The target is a DUF1877 family protein from Flavobacterium.

Target sequence: MDYSIEANVKTKCKDDFPPRLSFFFEQIGGFGDKSMVAQVEKILKIDLSTFQEYDYMDNEESSDKYWKNTTTFEAVIDKLILKINTNPKYYEKVKYNPIKSEYAFSSDTNEMKKIKAKEQEYENHPMYGYPYDNKYLSSGAIVEDLEILKNILKCYKKNGATKIKLSYD

Starting minibinder sequence: RLRFRDLLAPLPRDEREKVRATMLDAKQVLHRIIGQIRAGAPAERIQVSIDRLRLLLTFVVQRVSPDHPDVDPGDILRTIA

Modelled complex:
Amino acid sequence: MDYSIEANVKTKCKDDFPPRLSFFFEQIGGFGDKSMVAQVEKILKIDLSTFQEYDYMDNEESSDKYWKNTTTFEAVIDKLILKINTNPKYYEKVKYNPIKSEYAFSSDTNEMKKIKAKEQEYENHPMYGYPYDNKYLSSGAIVEDLEILKNILKCYKKNGATKIKLSYD
Amino acid sequence: RLRFRDLLAPLPRDEREKVRATMLDAKQVLHRIIGQIRAGAPAERIQVSIDRLRLLLTFVVQRVSPDHPDVDPGDILRTIA
């Protein structure tokens, strides 16, 4: 399961969505306001909800609503890069939040409660973070992947694309 | 190959969000298991993460089974991988 991107015109562009960036943004729609993405939004004062607007339903009528303006989408990417570059230590306050991943089941299943008790026994759940420790943010790898995504959009615009669609499948 | 959207499309909207969130959680637990193996964590700590993954995959199968009667936890695991 990963993000994919497509243009509203046929292109031969090499348009593989960056896998690390895909895994980072997957958290925005599924896990609420405590996700790493939500924390980045708060710290950098930026709206990244355009990455939540992806087609994950096999419904042609709903599919059309996920087309978005190429330049508007690029502007969000440009703003994120600018915010990162002007706040070089923003990642220091970002924490992996395991409570987010448990939200759907915390009160409703005895088996989940038993698993949580065992996880707590091993304390400080060390590593949800591979590859999602702060190194993705602190190394600047996120900016590298955002620049790859911008290069895809540049190729799309050269081919006359005015809209893009994000999908998740 | 079993697609993420094919699993979700037949479900009521409330159930879609629960299954989507569960599949995303399962993917994160899978990556946790990989990280624990690479870090040389004790087998019993890895087993706790495996037990969580199994529970999440079972939840998904139970919710999608009316529309996908032949789907098993391994099919979901291949989809999230």

All structures and binding outcomes here are computed predictions, and none comes from an experiment.

The first design carries F4L, R16K and L55V. In the starting binder, Phe4 contacts target Met1, Tyr56, Tyr168 and Asp169, Arg16 touches target Met57, and Leu55 lies against target Glu111, Met112 and Ile115. The variant is modelled as an improved binder and becomes the current lead. Leu4 gives up Tyr56 but keeps a backbone hydrogen bond to Asp169, Lys16 retains Met57, and Val55 no longer reaches Ile115. Smaller hydrophobic side chains may fit more easily, although no single mutation can be credited.

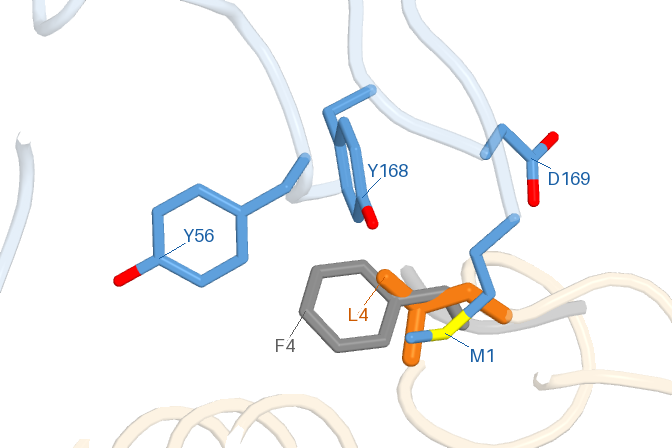
F4L near target Met1, Tyr56, Tyr168 and Asp169, with the old side chain gray, the new one orange and target residues blue. Here and below, any dashes link polar atoms that lie close in one sampled model; some don't hold up in repeat predictions, and the text doesn't count them.

I80F enlarges a helix 4 residue that touches target Met1. It is expected to leave binding about as is, and the lead stays. Phe80 also touches Met1, and the ring appears to offer no advantage there.

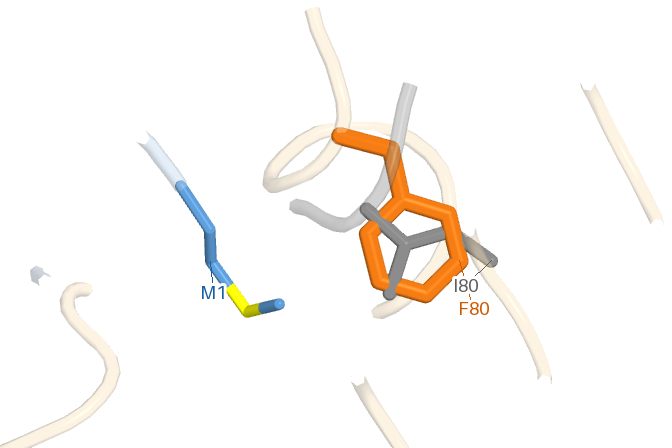
I80F beside target Met1.

R3K, R5M and R13E replace three binder arginines. Arg3 touches target Asp169, Arg5 forms a salt bridge and a backbone hydrogen bond with it, and Arg13 lies near the like charge of target Lys65. In the predictions, the set appears to compromise binding and is dropped. The binder cannot be placed reliably, so its new contacts are unknown, but the inability of methionine to pair with Asp169 is a plausible cause.

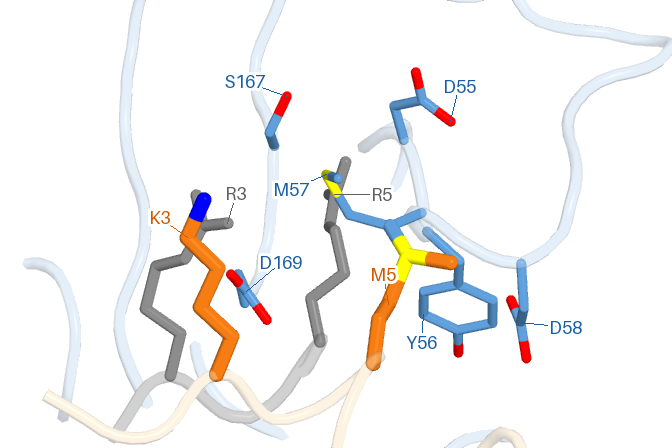
R5M and R3K near target Tyr56, Met57, Asp58 and Asp169.

The next design combines L24K, K27A and P42A. In helix 2, Leu24 contacts target Met1 and Tyr168, while Lys27 forms salt bridges with target Asp2 and Glu26, hydrogen-bonds to the Met1 backbone and rests against target Phe23. Loop residue Pro42 grazes target Met127. Predicted affinity is far lower than that of the current lead, and no dependable binding mode emerges. Both a charge at a hydrophobic contact and the removal of the salt bridges could contribute.

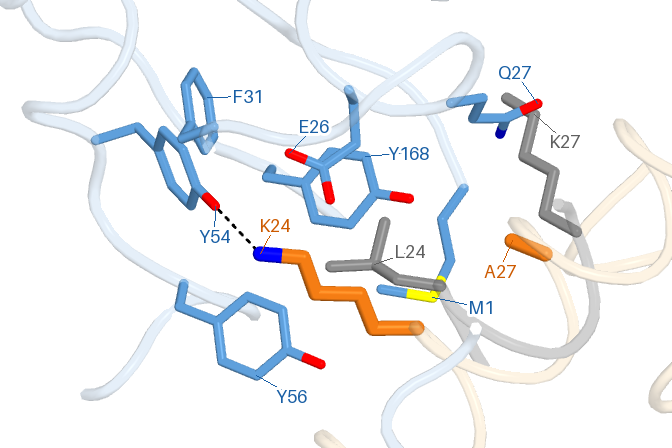
L24K and K27A near target Met1, Glu26 and Tyr168.

K27M changes only the lysine that links target Asp2 and Glu26. The variant is modelled as a severely compromised binder, again without a reliable placement. Methionine has a similar length but no ammonium group, which suggests that the charge and hydrogen bonding of Lys27 are what this acidic site requires.

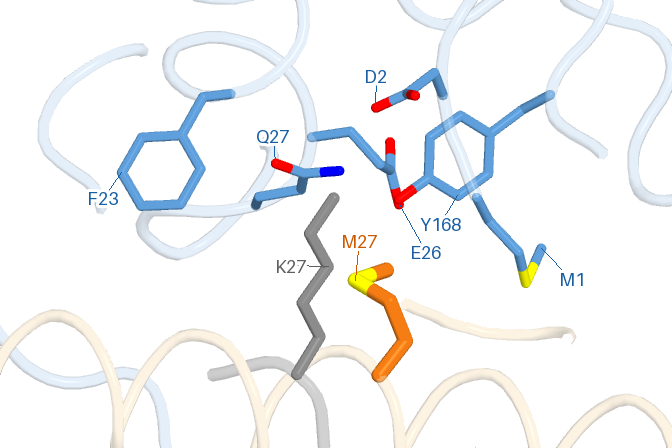
K27M near target Met1, Asp2, Phe23 and Glu26.

K16R, T58R and T79V are made together. Binder Lys16 touches target Met57, Thr58 has no consistent partner, and Thr79 contacts target Met1, with a hydrogen bond between their backbones. The set is expected to improve binding and is carried forward. The restored Arg16 hydrogen-bonds to the backbone of target Met57 and Asp58, Arg58 forms a salt bridge with target Glu111, and Val79 preserves the Met1 interactions. The added polar contacts may explain the gain, though their effects are not separated.

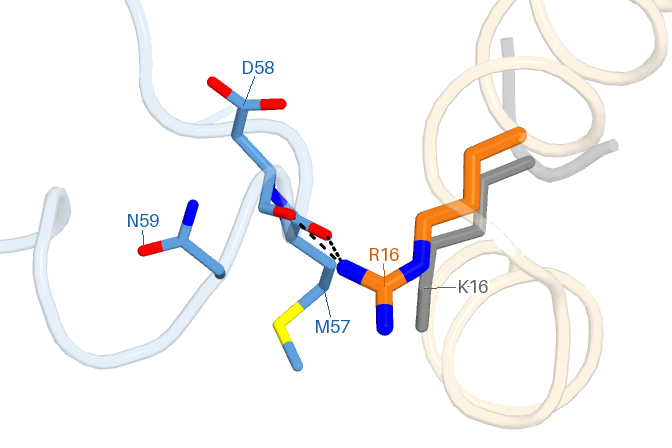
K16R near target Met57, Asp58 and Asn59.

L4K, A43P and V55I follow. In the lead, Leu4 contacts target Met1, Tyr168 and Asp169, Ala43 has no stable contact, and Val55 now lies against target Ala104 and Phe105. By calculation, the combination appears to compromise binding. Lys4 keeps those neighbours and adds a salt bridge to target Asp58, while Ile55 shifts to target Glu111, Met112 and Ile115. Hydrogen bonds from binder Glu17 and Arg20 to the target are lost, which may outweigh the new bridge, and Pro43 could also perturb helix 3.

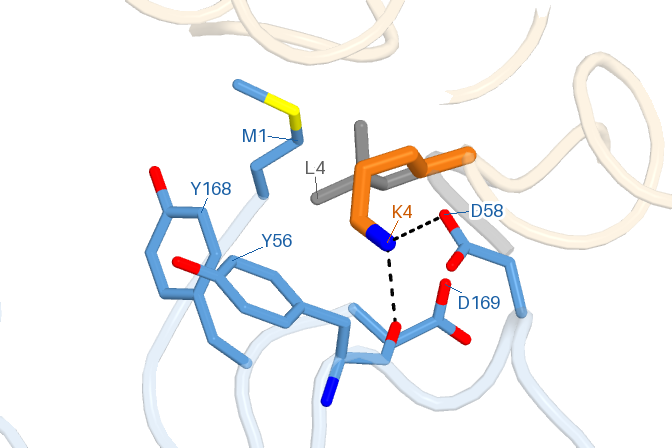
L4K near target Met1, Tyr56, Asp58, Tyr168 and Asp169.

R5Y, A21Y and F59W introduce large aromatic side chains. Binder Arg5 pairs with target Asp169, Ala21 touches target Tyr103, and Phe59 touches target Tyr103 and Ala104. Computed affinity is lower than that of the current lead. Tyr21 adds target Phe31 and Trp59 hydrogen-bonds to the Tyr103 backbone, but Tyr5 leaves Asp169 and rests on target Met57 and Asp58. The additions may not make up for the lost Asp169 interactions.

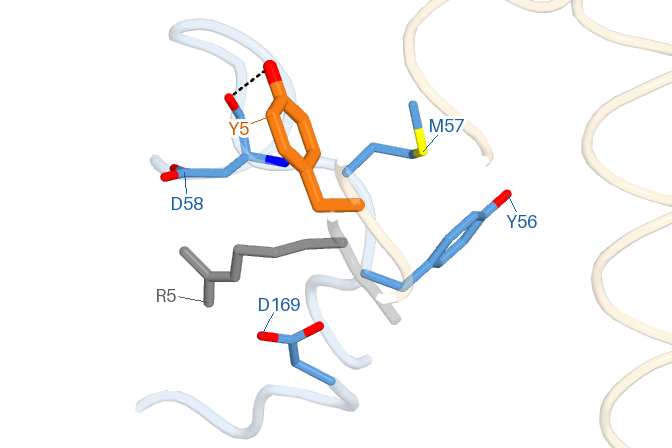
R5Y near target Met57, Asp58 and Asp169.

R45M replaces a helix 3 arginine that contacts target Tyr122. The variant is modelled as a greatly improved binder and becomes the current lead. Met45 nestles among target Tyr122, His125, Met127 and Tyr128, while binder Arg32 and Gln36 gain hydrogen bonds to target Tyr96 and the Tyr128 backbone, respectively. A flexible nonpolar side chain probably suits this largely aromatic patch better than a guanidinium group, which is costly to remove from water.

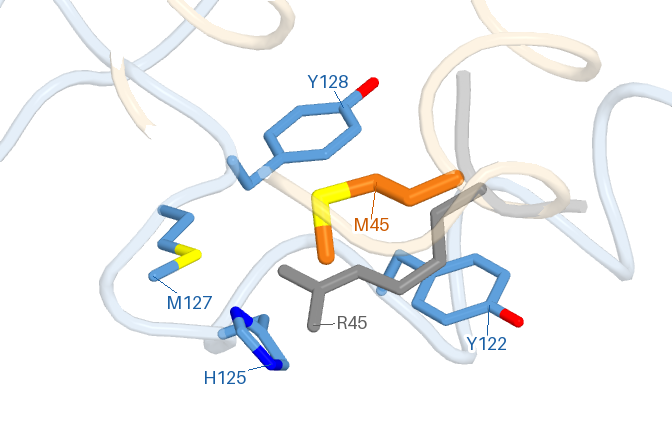
R45M near target Tyr122, His125, Met127 and Tyr128.

R5E reverses the charge of the helix 1 residue paired with target Asp169. It is expected to weaken binding sharply. Glu5 keeps the backbone hydrogen bond and touches target Met57, but places a negative charge beside Asp169. Exchanging attraction for repulsion is the likely cause, in keeping with both earlier designs that removed Arg5.

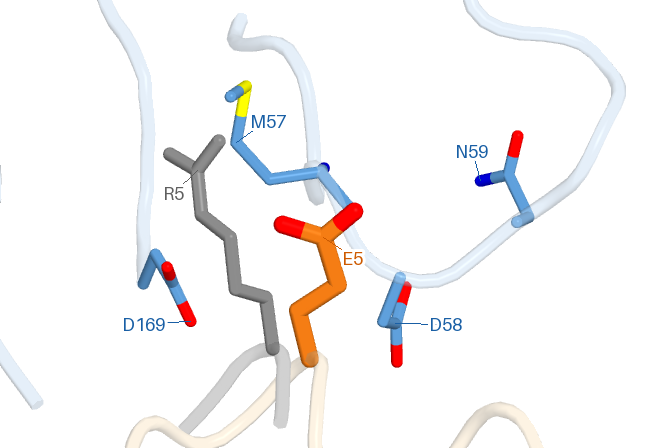
R5E near target Met57, Asp58 and Asp169.

The next design carries D25N, A39L and V55D. Binder Asp25 contacts target Ile99, Lys100 and Ser101, Ala39 brushes target Met127, and Val55 rests on target Phe105. The predictions indicate a large loss of binding. Asn25 retains only Ile99, Leu39 reaches target Pro131, and Asp55 leaves Phe105 for target Ile115 and a hydrogen bond to target Ser106. A carboxylate is probably a poor partner for the Phe105 ring, although the reduced contact at position 25 may also matter.

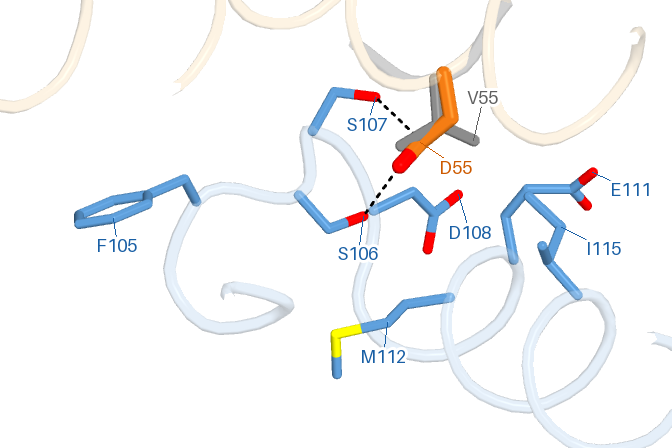
V55D near target Phe105, Ser106 and Ile115.

E17R replaces a helix 2 glutamate that hydrogen-bonds to target Tyr56. Predicted affinity falls below that of the current lead. Arg17 only skims target Asp58, and both the Tyr56 bond and the one from binder Arg20 to target Tyr54 disappear. A hydrogen-bond acceptor seems more useful here than a positive charge, despite the nearby aspartate.

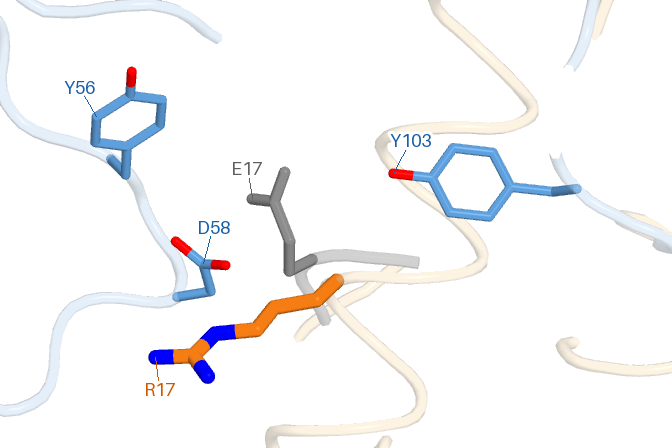
E17R near target Tyr56, Asp58 and Tyr103.

R20E, M23F and E44D are tested together. Binder Arg20 hydrogen-bonds to target Tyr54 and lies against target Tyr56, Met23 touches target Met1, and Glu44 bonds to target Lys118 and Tyr122. The variant is modelled as a much poorer binder. Glu20 hydrogen-bonds to Tyr56 but loses Tyr54, Phe23 stays on Met1, and the shorter Asp44 loses both bonds. Binder Leu4 also releases target Tyr168 and Asp169, so the penalty may have several sources.

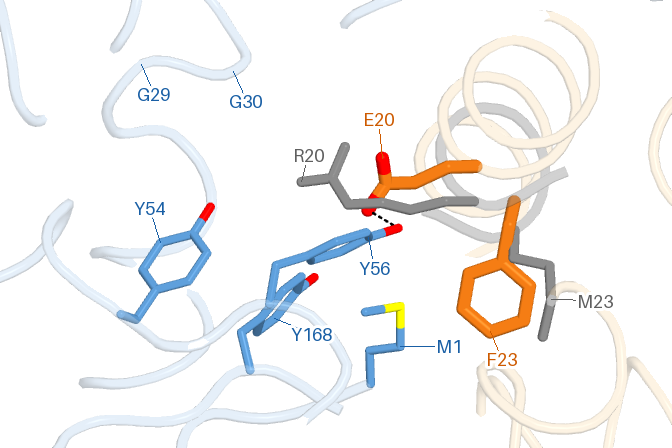
R20E and M23F near target Met1, Tyr54, Tyr56 and Tyr168.

G35A, M45P and R58T come next. Binder Gly35 lightly touches target Tyr130 and Pro131, Met45 occupies the patch around target Tyr122, and Arg58 pairs with target Glu111. The set is expected to weaken binding. Ala35 remains peripheral, Pro45 loses target His125 and Met127, and Thr58 has no lasting contact. Reduced coverage of the patch and the missing salt bridge are both plausible causes.

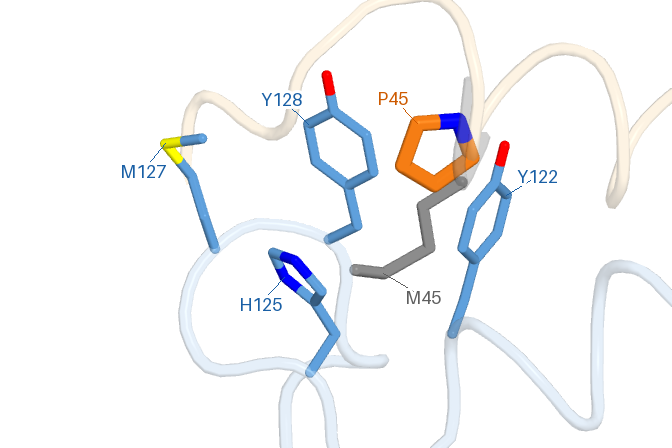
M45P near target Tyr122, His125, Met127 and Tyr128.

Another design combines E44D, V48I and I80F. Binder Glu44 engages target Lys118 and Tyr122, Val48 contacts target Ile115, Lys118 and Glu119, and Ile80 touches target Met1. As computed, the mutations appear to compromise binding. Asp44 keeps the Tyr122 hydrogen bond but loses the Lys118 salt bridge, Ile48 loses Ile115, and Phe80 retains Met1. Since I80F alone is roughly neutral in an earlier lead, the helix 3 mutations are the likelier cause.

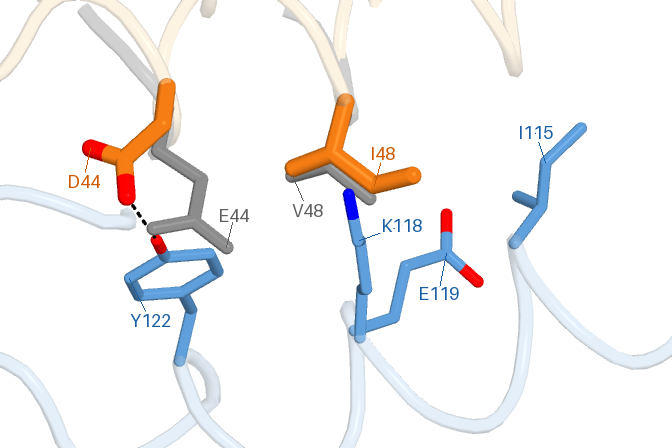
V48I and E44D near target Ile115, Lys118, Glu119 and Tyr122.

T22S and R32Y are then combined with I80F. Binder Thr22 hydrogen-bonds to target Ser101, Arg32 does so to target Tyr96 and Tyr128, and Ile80 touches target Met1. Modelled affinity is lower than that of the current lead. Ser22 makes only glancing contact, Tyr32 settles against target Tyr96 and Pro98 and bonds to the backbone of target Gly129, and Phe80 stays on Met1. Loss of the original helix 2 hydrogen bonds may account for the decline.

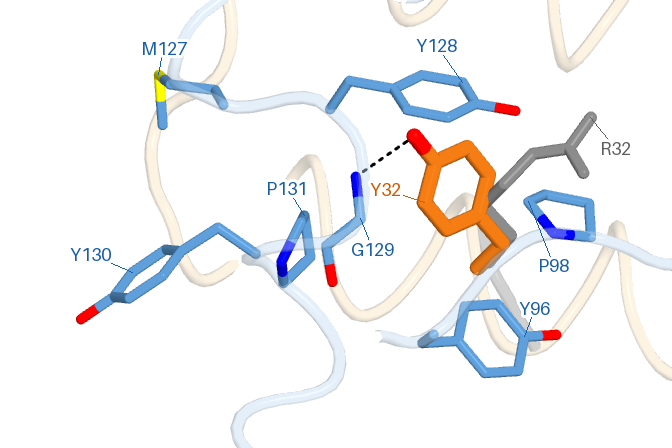
R32Y near target Tyr96, Pro98, Tyr128 and Gly129.

I33V shortens a helix 2 residue with no persistent target contact. The variant is predicted to bind about as well as the current lead and is not adopted. Val33 likewise stays out of the interface, which probably explains the tolerance.

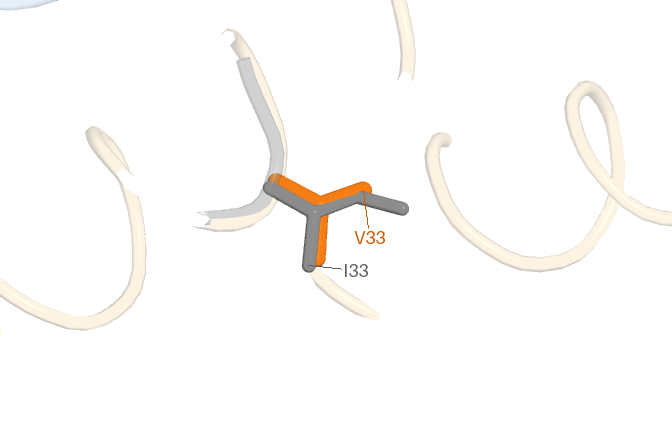
I33V, with no target residue close enough to be drawn.

R3D places an acid at the binder loop position that touches target Asp169. It is expected to weaken binding. Asp3 loses that contact, and binder Leu4 and Arg5 lose their backbone hydrogen bonds to Asp169. Repulsion may push the start of helix 1 away from the target.

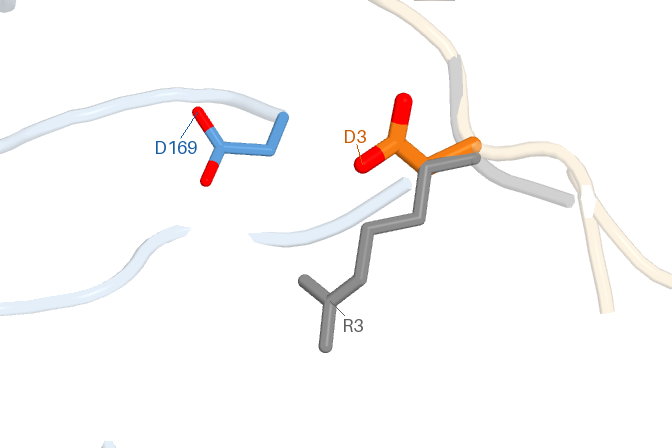
R3D beside target Asp169.

The best design overall is the lead established by R45M, which is predicted to bind far better than the starting binder. It carries F4L, R45M, L55V, T58R and T79V, with position 16 back to arginine, and its interface is modelled with confidence.

Final sequence: RLRLRDLLAPLPRDEREKVRATMLDAKQVLHRIIGQIRAGAPAEMIQVSIDRLRVLLRFVVQRVSPDHPDVDPGDILRVIA

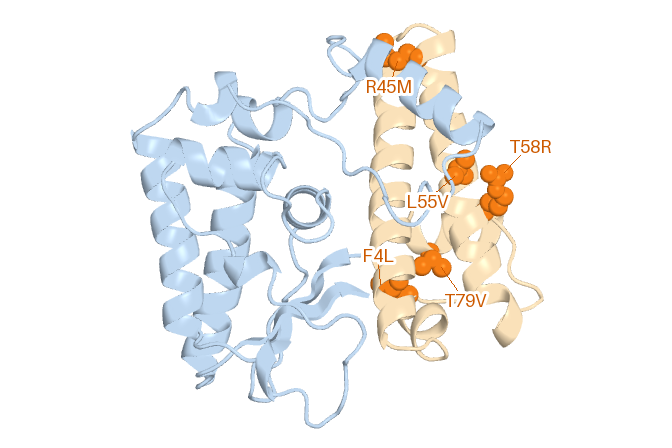
The final complex, with the target pale blue, the binder pale orange and side chains that differ from the start as orange spheres.

The predictions favor a binder that meets the target's acidic sites with positive charges and its aromatic patch with a flexible nonpolar side chain. Single mutations give the clearest support to binder Lys27 against target Asp2 and Glu26, Arg5 and Arg3 beside target Asp169, Glu17 bonded to target Tyr56, and Met45 among target Tyr122, His125, Met127 and Tyr128. Combined mutations suggest, less firmly, keeping aliphatic residues at binder positions 4, 24 and 55, along with the polar contacts of Arg20, Arg32, Glu44 and Arg58. Binder positions 33 and 80 tolerate the hydrophobic replacements tried. The predictions disfavor acids near target Asp169, loss of the charge at binder position 27 and arginine at 17 or 45, and possibly also charged residues at hydrophobic contacts and proline in helix 3.